# Mutations in a minibinder against a Lachnospiraceae Hpt domain-containing protein

Target, an Hpt domain-containing protein from Lachnospiraceae: MTLQELYEKLGGNYEGILERFGKEERIQRFVLLFLKDDSYDLFLGEFEKQNISEAFRAIHTLKGVCMNLGFEALFAPVNEITEALRREDLQKGEEWKESLVSEYKRHIELIRKYERECHGC

Starting minibinder, 64 residues: QRRRRVRELFRKIEELRRRYGFSSFGYRILIYLIEEVVRDGDEPALDIAENIVNYFLEELEEEQ

The two are predicted to dock like this:
């Protein structure tokens, strides 16, 4: 699977990210670094404890990560939860949590498949 | 010139860490780009790192 094919499967913006980072080697490295990001797990933990401030910081960080990587499909639920928690609207945040979990898992699974198939990664 | 830009970039990264709780991912990306600047004199990498940092600082200003 190519990096462009990965982005197509993710529902991401490959052309935009290629323009931003200038070469595929950067994008590939940064996409694989996403597997090590801790903001998703931190968000889930703090959100389940109803620690709104810490959950907001975590999901807001994940929003920035999605924007930098062109993960537009994952950005959508992340942004909705960010805005909900900015308003301290836990109910609205909860409504989007299942979409976030589904998209995050889908992204991780596809990126791990890409990593396994990529020689020199 | 490059040395001054890199120092200013580190200052902005620290501001992001303080205000934003900057993730290990964001920090690793910026460190990687700075290493390309230092090791290879890669001016496009410095431009990219500055754009990323400035984008996040502008996001913080809009969200306050």
């Amino acid at each position: 699977m190519t990096l462009q094919e990965l982005y197509e499967k993710l529902g991401g913006n490959y052309e935009g990210i290629l323009e931003r980072f200038g070469k595929e080697e950067r994008i590939q490295r940064f996409v694989l670094l996403f597997l090590k990001d801790d903001s998703y797990d931190l968000f889930l933990g703090e959100f389940e404890k109803q620690n709104i401030s810490e959950a907001f910081r975590a999901i807001h960080t994940l929003k920035g990560v999605c924007m930098n990587l062109g993960f537009e499909a994952l950005f959508a639920p992340v942004n909705e939860i960010t805005e909900a928690l900015r308003r301290e609207d836990l109910q609205k945040g909860e409504e989007w949590k299942e979409s976030l979990v589904s998209e995050y898992k889908r992204h991780i699974e596809l990126i791990r498949k890409y990593e396994r198939e990529c020689h020199g990664c | 010139q490059r040395r001054r830009r890199v120092r200013e970039l580190f200052r902005k990264i620290e501001e992001l860490r303080r205000r934003y709780g900057f993730s290990s991912f964001g920090y690793r990306i910026l460190i990687y780009l700075i290493e390309e600047v230092v090791r290879d004199g890669d001016e496009p990498a410095l431009d990219i790192a500055e754009n990323i940092v400035n984008y996040f600082l502008e996001e913080l200003e809009e969200e306050q």

The site was largely helical. It combined nonpolar target residues (Phe21, Phe30, Leu33, Phe34, Gly64, Val65, Met67, Leu69) with polar and charged ones, including Arg26, Asp37, His60, Thr61 and Lys63. The binder met it with its second and third helices and the adjoining loops.

All structures were modelled, and every statement about binding rests on a computed assessment of the interface, not on measurement. Each mutant was made from, and compared with, the best design so far, called the incumbent. Residues belong to the binder unless assigned to the target.

## 1. Ser24→Pro + Ile29→Ala

Ser24→Pro + Ile29→Ala was predicted to leave binding about the same. Early in helix 2, Pro24 packed on target Asp38, which serine had only grazed. Ala29, though smaller than isoleucine, still reached target Phe30, while Phe25 traded target Phe34 for Phe30. The starting design remained the incumbent.

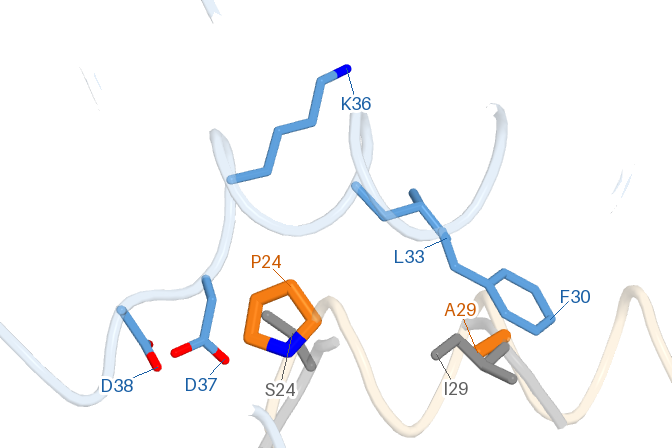
Ser24→Pro + Ile29→Ala near target Phe30, Asp37 and Asp38, with old side chains in gray, new ones in orange and target residues in blue. These views use one predicted model apiece and draw its polar contacts as dashes; some don't hold up in repeat predictions, and the text doesn't count them.

## 2. Gly26→Val

Gly26→Val brought a large predicted improvement in binding. Glycine at this helix 2 position had made no steady contact, and valine only brushed target Val65, too little to explain the gain. Valine may have filled a small nonpolar gap or stiffened the helix. The mutation was carried forward.

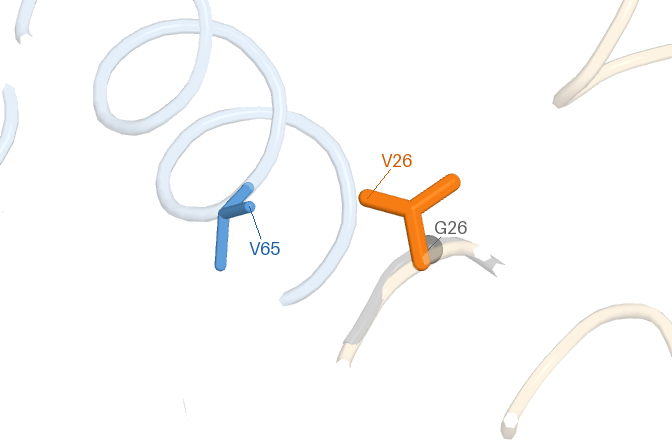
Gly26→Val beside target Val65.

## 3. Asp42→Asn + Phe56→Leu

Asp42→Asn + Phe56→Leu was predicted to impair binding severely. Neutralizing loop residue 42 removed its salt bridge with target Arg26. In helix 3, leucine scarcely reached target Gly64, on which the phenylalanine ring had rested, and Tyr55 lost its packing there too. Either mutation could have been responsible, and neither was kept.

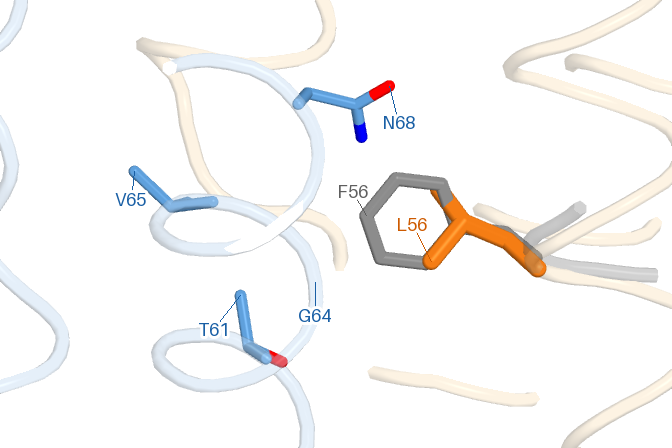
Phe56→Leu with target Thr61, Gly64, Val65 and Asn68.

## 4. Tyr20→Arg + Tyr32→Ile

Predicted binding improved with Tyr20→Arg + Tyr32→Ile. Loop residue 20 gave up a hydrogen bond to target His60 and packing on target His60 and Thr61, making only light contact with target Glu54 and Arg57. Ile32 in helix 2 preserved tyrosine's packing on target Arg29 and Phe30.

Elsewhere, Asp42 gained a salt bridge with target Lys23, and Glu59 packed on target His60. These indirect changes may have helped, but neither mutation could be credited alone. Both entered the incumbent.

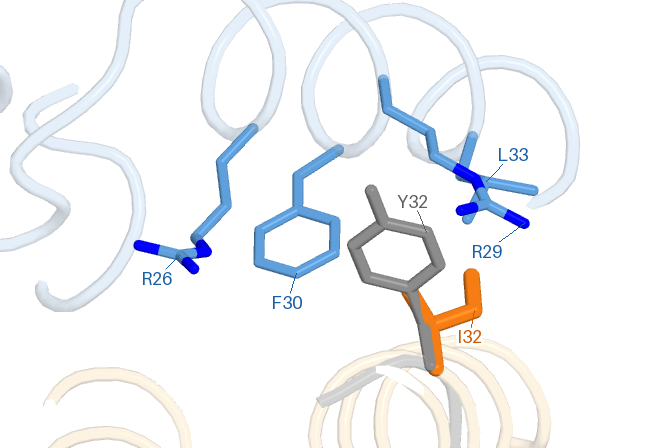
Tyr32→Ile with target Arg26, Arg29, Phe30 and Leu33.

## 5. Phe25→Asn + Ile32→Trp

A large loss of binding was predicted for Phe25→Asn + Ile32→Trp. Phe25 in helix 2 had lain against target Leu33, Phe34, Asp37, Val65 and Leu69, a mostly nonpolar patch where asparagine retained only Val65. Trp32 kept isoleucine's partners, but Ser23 lost its hydrogen bond to target Asp37. The pair was discarded, their separate effects unresolved.

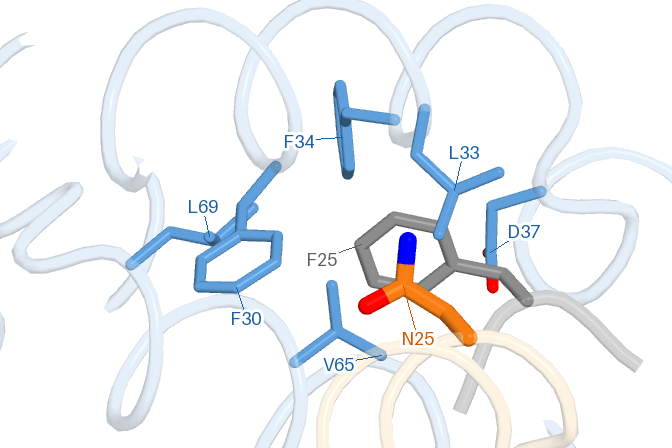
Phe25→Asn with target Leu33, Phe34, Asp37, Val65 and Leu69.

## 6. Glu36→Phe + Asp42→Gly + Phe56→Leu

Glu36→Phe + Asp42→Gly + Phe56→Leu was predicted to impair binding greatly. The mutant could not be placed reliably on the target, so its contacts were unknown. It lacked the carboxylates that had paired with target Arg26 and Lys23, as well as the ring that had covered target Gly64 and Val65. The incumbent stood.

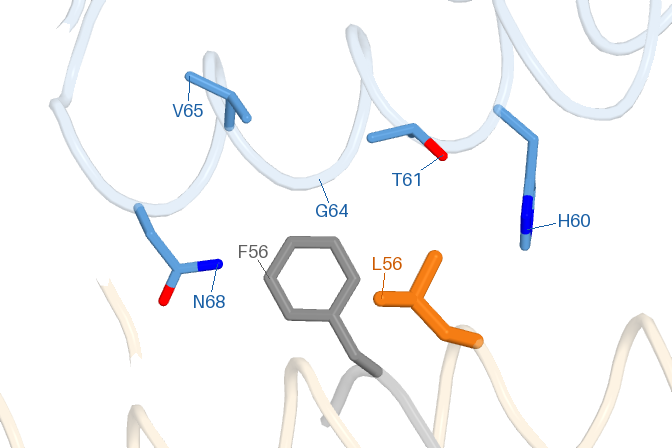
Phe56→Leu with target His60, Gly64 and Val65.

## 7. Phe22→His + Phe25→Leu + Glu36→Phe

With Phe22→His + Phe25→Leu + Glu36→Phe, predicted binding fell sharply. Loop residue 22 made no steady contact in either form, and Leu25 kept phenylalanine's partners except target Leu69. Phe36 in helix 2 packed on target Arg26 but could not form glutamate's salt bridge, a plausible contributor to the loss. The hydrogen bond from Ser23 to target Asp37 also disappeared. None was retained.

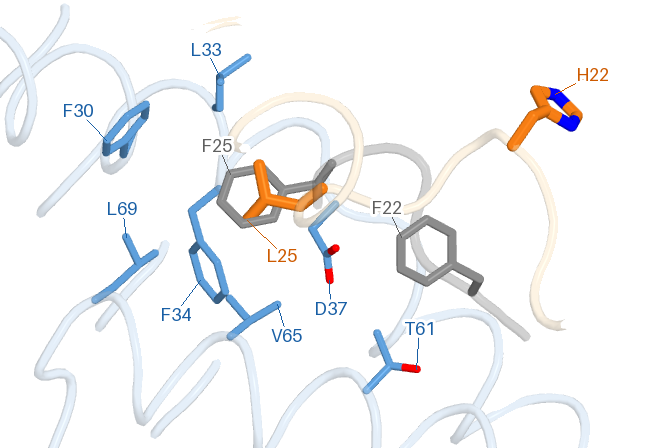
Phe22→His + Phe25→Leu with target Leu33, Phe34, Asp37, Val65 and Leu69.

## 8. Lys12→Arg + Phe25→Ala + Phe56→Tyr

Lys12→Arg + Phe25→Ala + Phe56→Tyr was also predicted to bind far more weakly. Residue 12, in helix 1, had no steady target contact before or after. Ala25 withdrew from the nonpolar patch and touched only target Asp37, while Tyr56 merely skimmed target Gly64, Val65 and Asn68. With both aromatic positions altered, the loss could not be assigned to either, and the mutant was dropped.

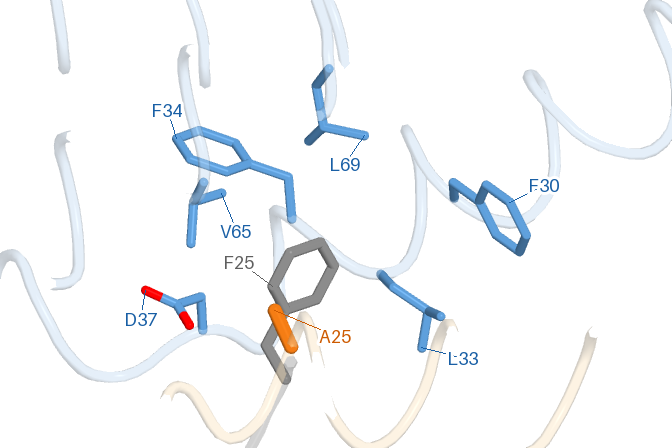
Phe25→Ala with target Leu33, Phe34, Asp37, Val65 and Leu69.

## 9. Ile29→Met

Ile29→Met made no appreciable difference to predicted binding. Methionine packed on target Phe30, as isoleucine and alanine had, suggesting that this position accepted nonpolar side chains of varied size. Ile29 stayed.

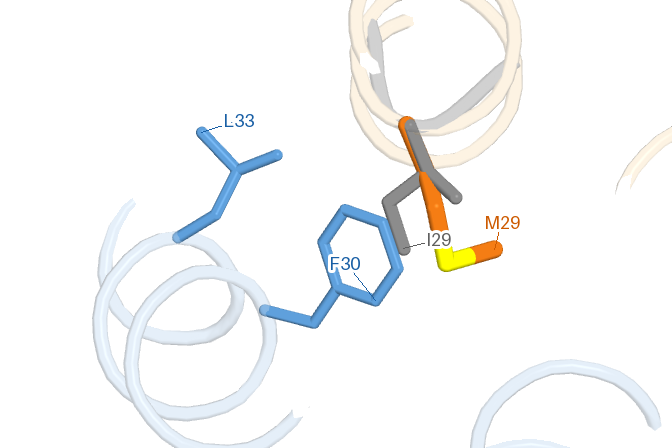
Ile29→Met beside target Phe30 and Leu33.

## 10. Phe56→Arg

Phe56→Arg was predicted to impair binding. Arginine left target Gly64 and Val65 and only grazed target His60, while Tyr55 also lost target Gly64. Because glycine has no side chain, it exposes a flat stretch of helix, which probably suited a nonpolar ring better than a flexible, charged group. Phe56 was kept.

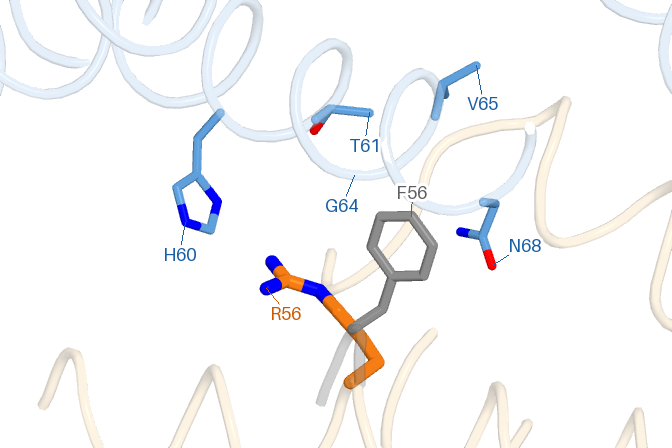
Phe56→Arg with target His60, Gly64 and Val65.

## 11. Arg28→Glu + Ile29→Met + Glu62→Arg

Predicted binding was essentially unchanged by Arg28→Glu + Ile29→Met + Glu62→Arg. In helix 2, Glu28 lightly touched target Leu33, where arginine had no steady contact in the incumbent, and Met29 again met target Phe30. In helix 3, Arg62 lost glutamate's faint contact with target Arg86. Both charge reversals were peripheral, which may explain the tolerance. The incumbent was unchanged.

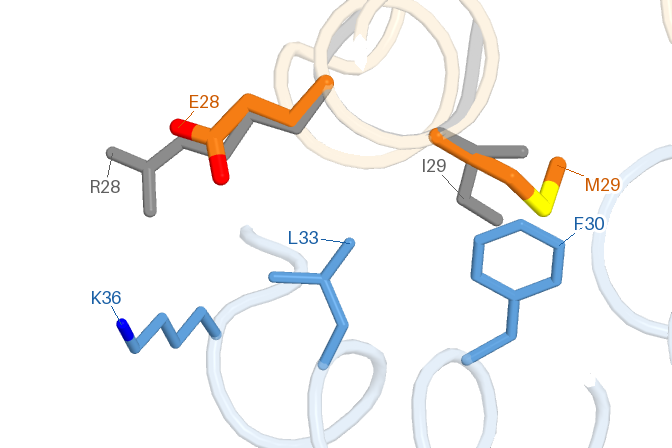
Arg28→Glu + Ile29→Met with target Phe30, Leu33 and Lys36.

## 12. Tyr55→Phe

Tyr55→Phe was predicted to be neutral for binding. Both rings packed from helix 3 on target Gly64 and Met67, so the hydroxyl appeared dispensable. Arg20 gained a salt bridge with target Glu54 and Glu59 lost its packing on target His60, with no evident net effect. Tyr55 remained.

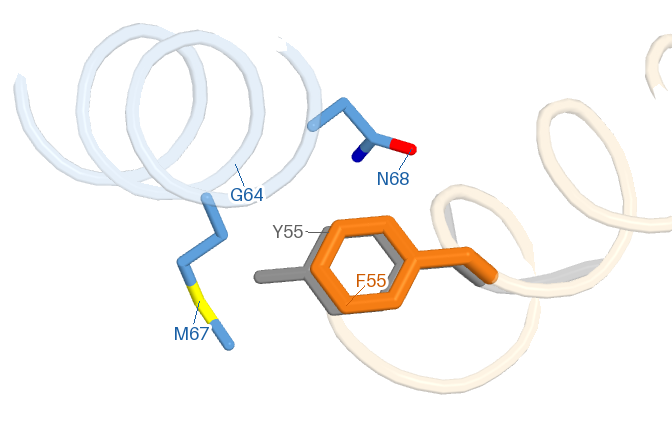
Tyr55→Phe with target Gly64, Met67 and Asn68.

## 13. Ile32→Met + Glu36→Leu + Tyr55→Phe

Ile32→Met + Glu36→Leu + Tyr55→Phe greatly impaired predicted binding. Met32 added target Leu33 to isoleucine's contacts, and Phe55, neutral on its own, packed as before. Leu36 hardly reached target Arg26, and Asp42 lost its salt bridge with target Lys23. The missing charge at position 36 was the likeliest cause, although an effect of Met32 was not excluded. The mutant was set aside.

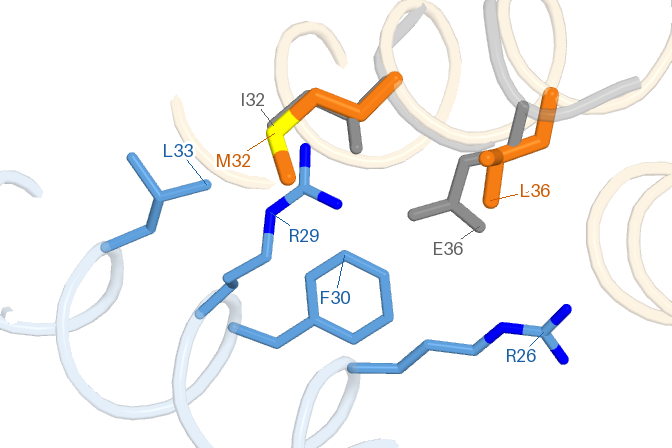
Ile32→Met + Glu36→Leu with target Arg26, Arg29, Phe30 and Leu33.

## 14. Glu36→Tyr + Phe56→Tyr

For Glu36→Tyr + Phe56→Tyr, the prediction was again much weaker binding. Tyr36 replaced the salt bridge to target Arg26 with packing, while Leu33 and Ile48 lost contact with that arginine. Tyr56 moved from target Gly64 and Val65 to target Thr61, hydrogen bonding to its backbone. The new contacts apparently did not make up for the old, and neither mutation was adopted.

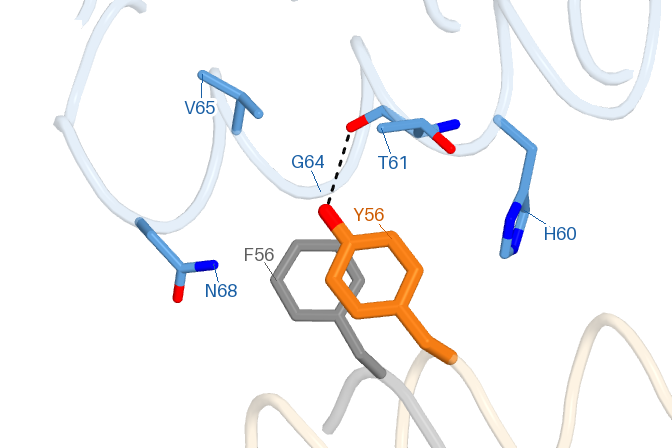
Phe56→Tyr with target Thr61, Gly64 and Val65.

## 15. Ile48→Leu + Ile52→Val + Tyr55→Ile

Ile48→Leu + Ile52→Val + Tyr55→Ile was predicted to impair binding heavily. All lay in helix 3. Leu48 kept target Phe21 but exchanged target Arg26 for target Arg20, and residue 52 remained marginal. Ile55 left target Gly64 and only brushed target Met67. Loss of the ring or altered packing at position 48 could have accounted for the result, and the incumbent was retained.

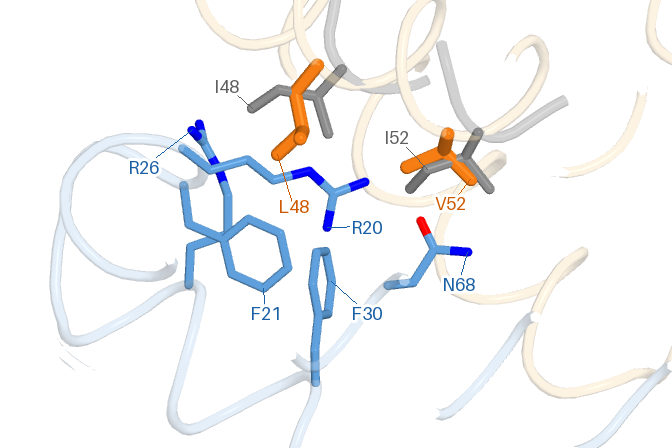
Ile48→Leu + Ile52→Val with target Arg20, Phe21, Arg26 and Asn68.

## 16. Ile52→Val

Ile52→Val alone left predicted binding about level. Isoleucine had made glancing contact with target Phe21 and Asn68, and valine kept only the latter. The preceding loss therefore probably involved position 48, position 55 or the combination. Ile52 stayed.

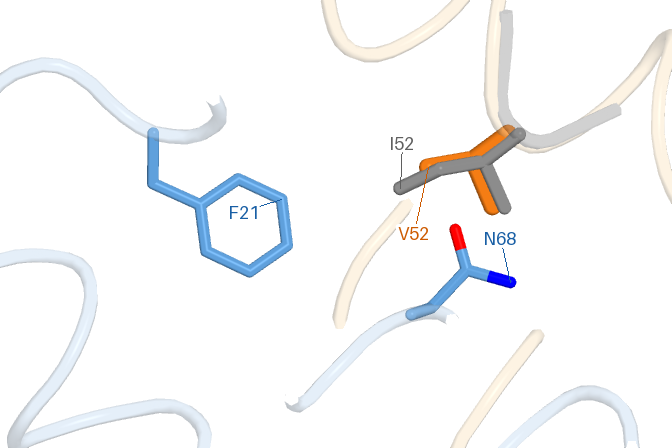
Ile52→Val with target Phe21 and Asn68.

## 17. Gly21→Met + Phe25→Ala + Asn51→Arg

Gly21→Met + Phe25→Ala + Asn51→Arg was predicted to improve binding. Met21 in the loop packed on target His60, whereas glycine had made a backbone hydrogen bond to target Thr61. Ala25 gave up the nonpolar patch, but its backbone and that of Ser24 hydrogen bonded to target Asp37. Ser23 packed on target Thr61, and Arg20 formed a salt bridge with target Glu54. Residue 51, in helix 3, made no steady contact in either form.

Free backbone amides at the start of a helix suit a carboxylate, and the smaller residue may have let helix 2 approach target Asp37. However, Ala25 had also appeared in the much weaker mutant 8, so its effect could not be separated from its companions'. All three mutations were kept.

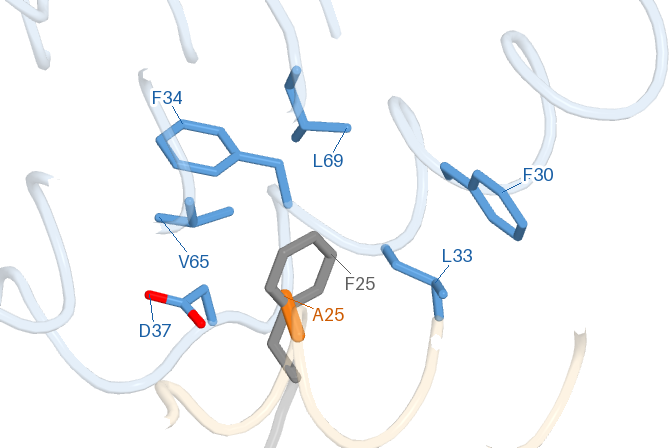
Phe25→Ala with target Leu33, Phe34, Asp37, Val65 and Leu69.

## Final design and the preferences of the site

Mutant 17 was the best overall and was predicted to bind far better than the start, with a confidently modelled interface. It carried Tyr20→Arg + Gly21→Met + Phe25→Ala + Gly26→Val + Tyr32→Ile + Asn51→Arg.

Final sequence: QRRRRVRELFRKIEELRRRRMFSSAVYRILIILIEEVVRDGDEPALDIAERIVNYFLEELEEEQ

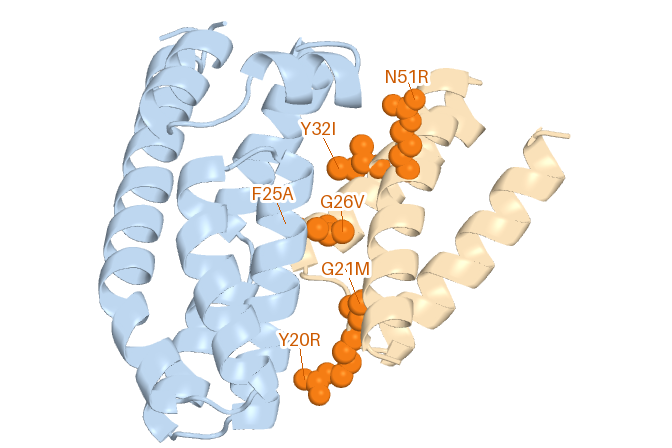
The final complex, with the target in pale blue, the binder in pale orange and side chains that differ from the start as orange spheres.

The predictions favored valine over glycine at position 26, beside target Val65, the only improvement traced to a single mutation. They also favored phenylalanine at 56 and an aromatic ring at 55, covering target Gly64 and Met67. Acidic residues at 36 and 42 were preferred opposite target Arg26, although neither position was tested alone. Nonpolar residues at 29, 32 and 33 covered target Phe30, and Ile48 met target Phe21.

Around the start of helix 2, the favored arrangement hydrogen bonded to target Asp37 and Asp38, with Met21 on target His60 and Arg20 paired with target Glu54. In that setting, position 25 did not need a large hydrophobic side chain. Positions 28, 29, 52 and 62 tolerated the changes tried. The changes to avoid were removing either charge facing target Arg26 and replacing Phe56, since every mutant that did so was predicted to bind more weakly.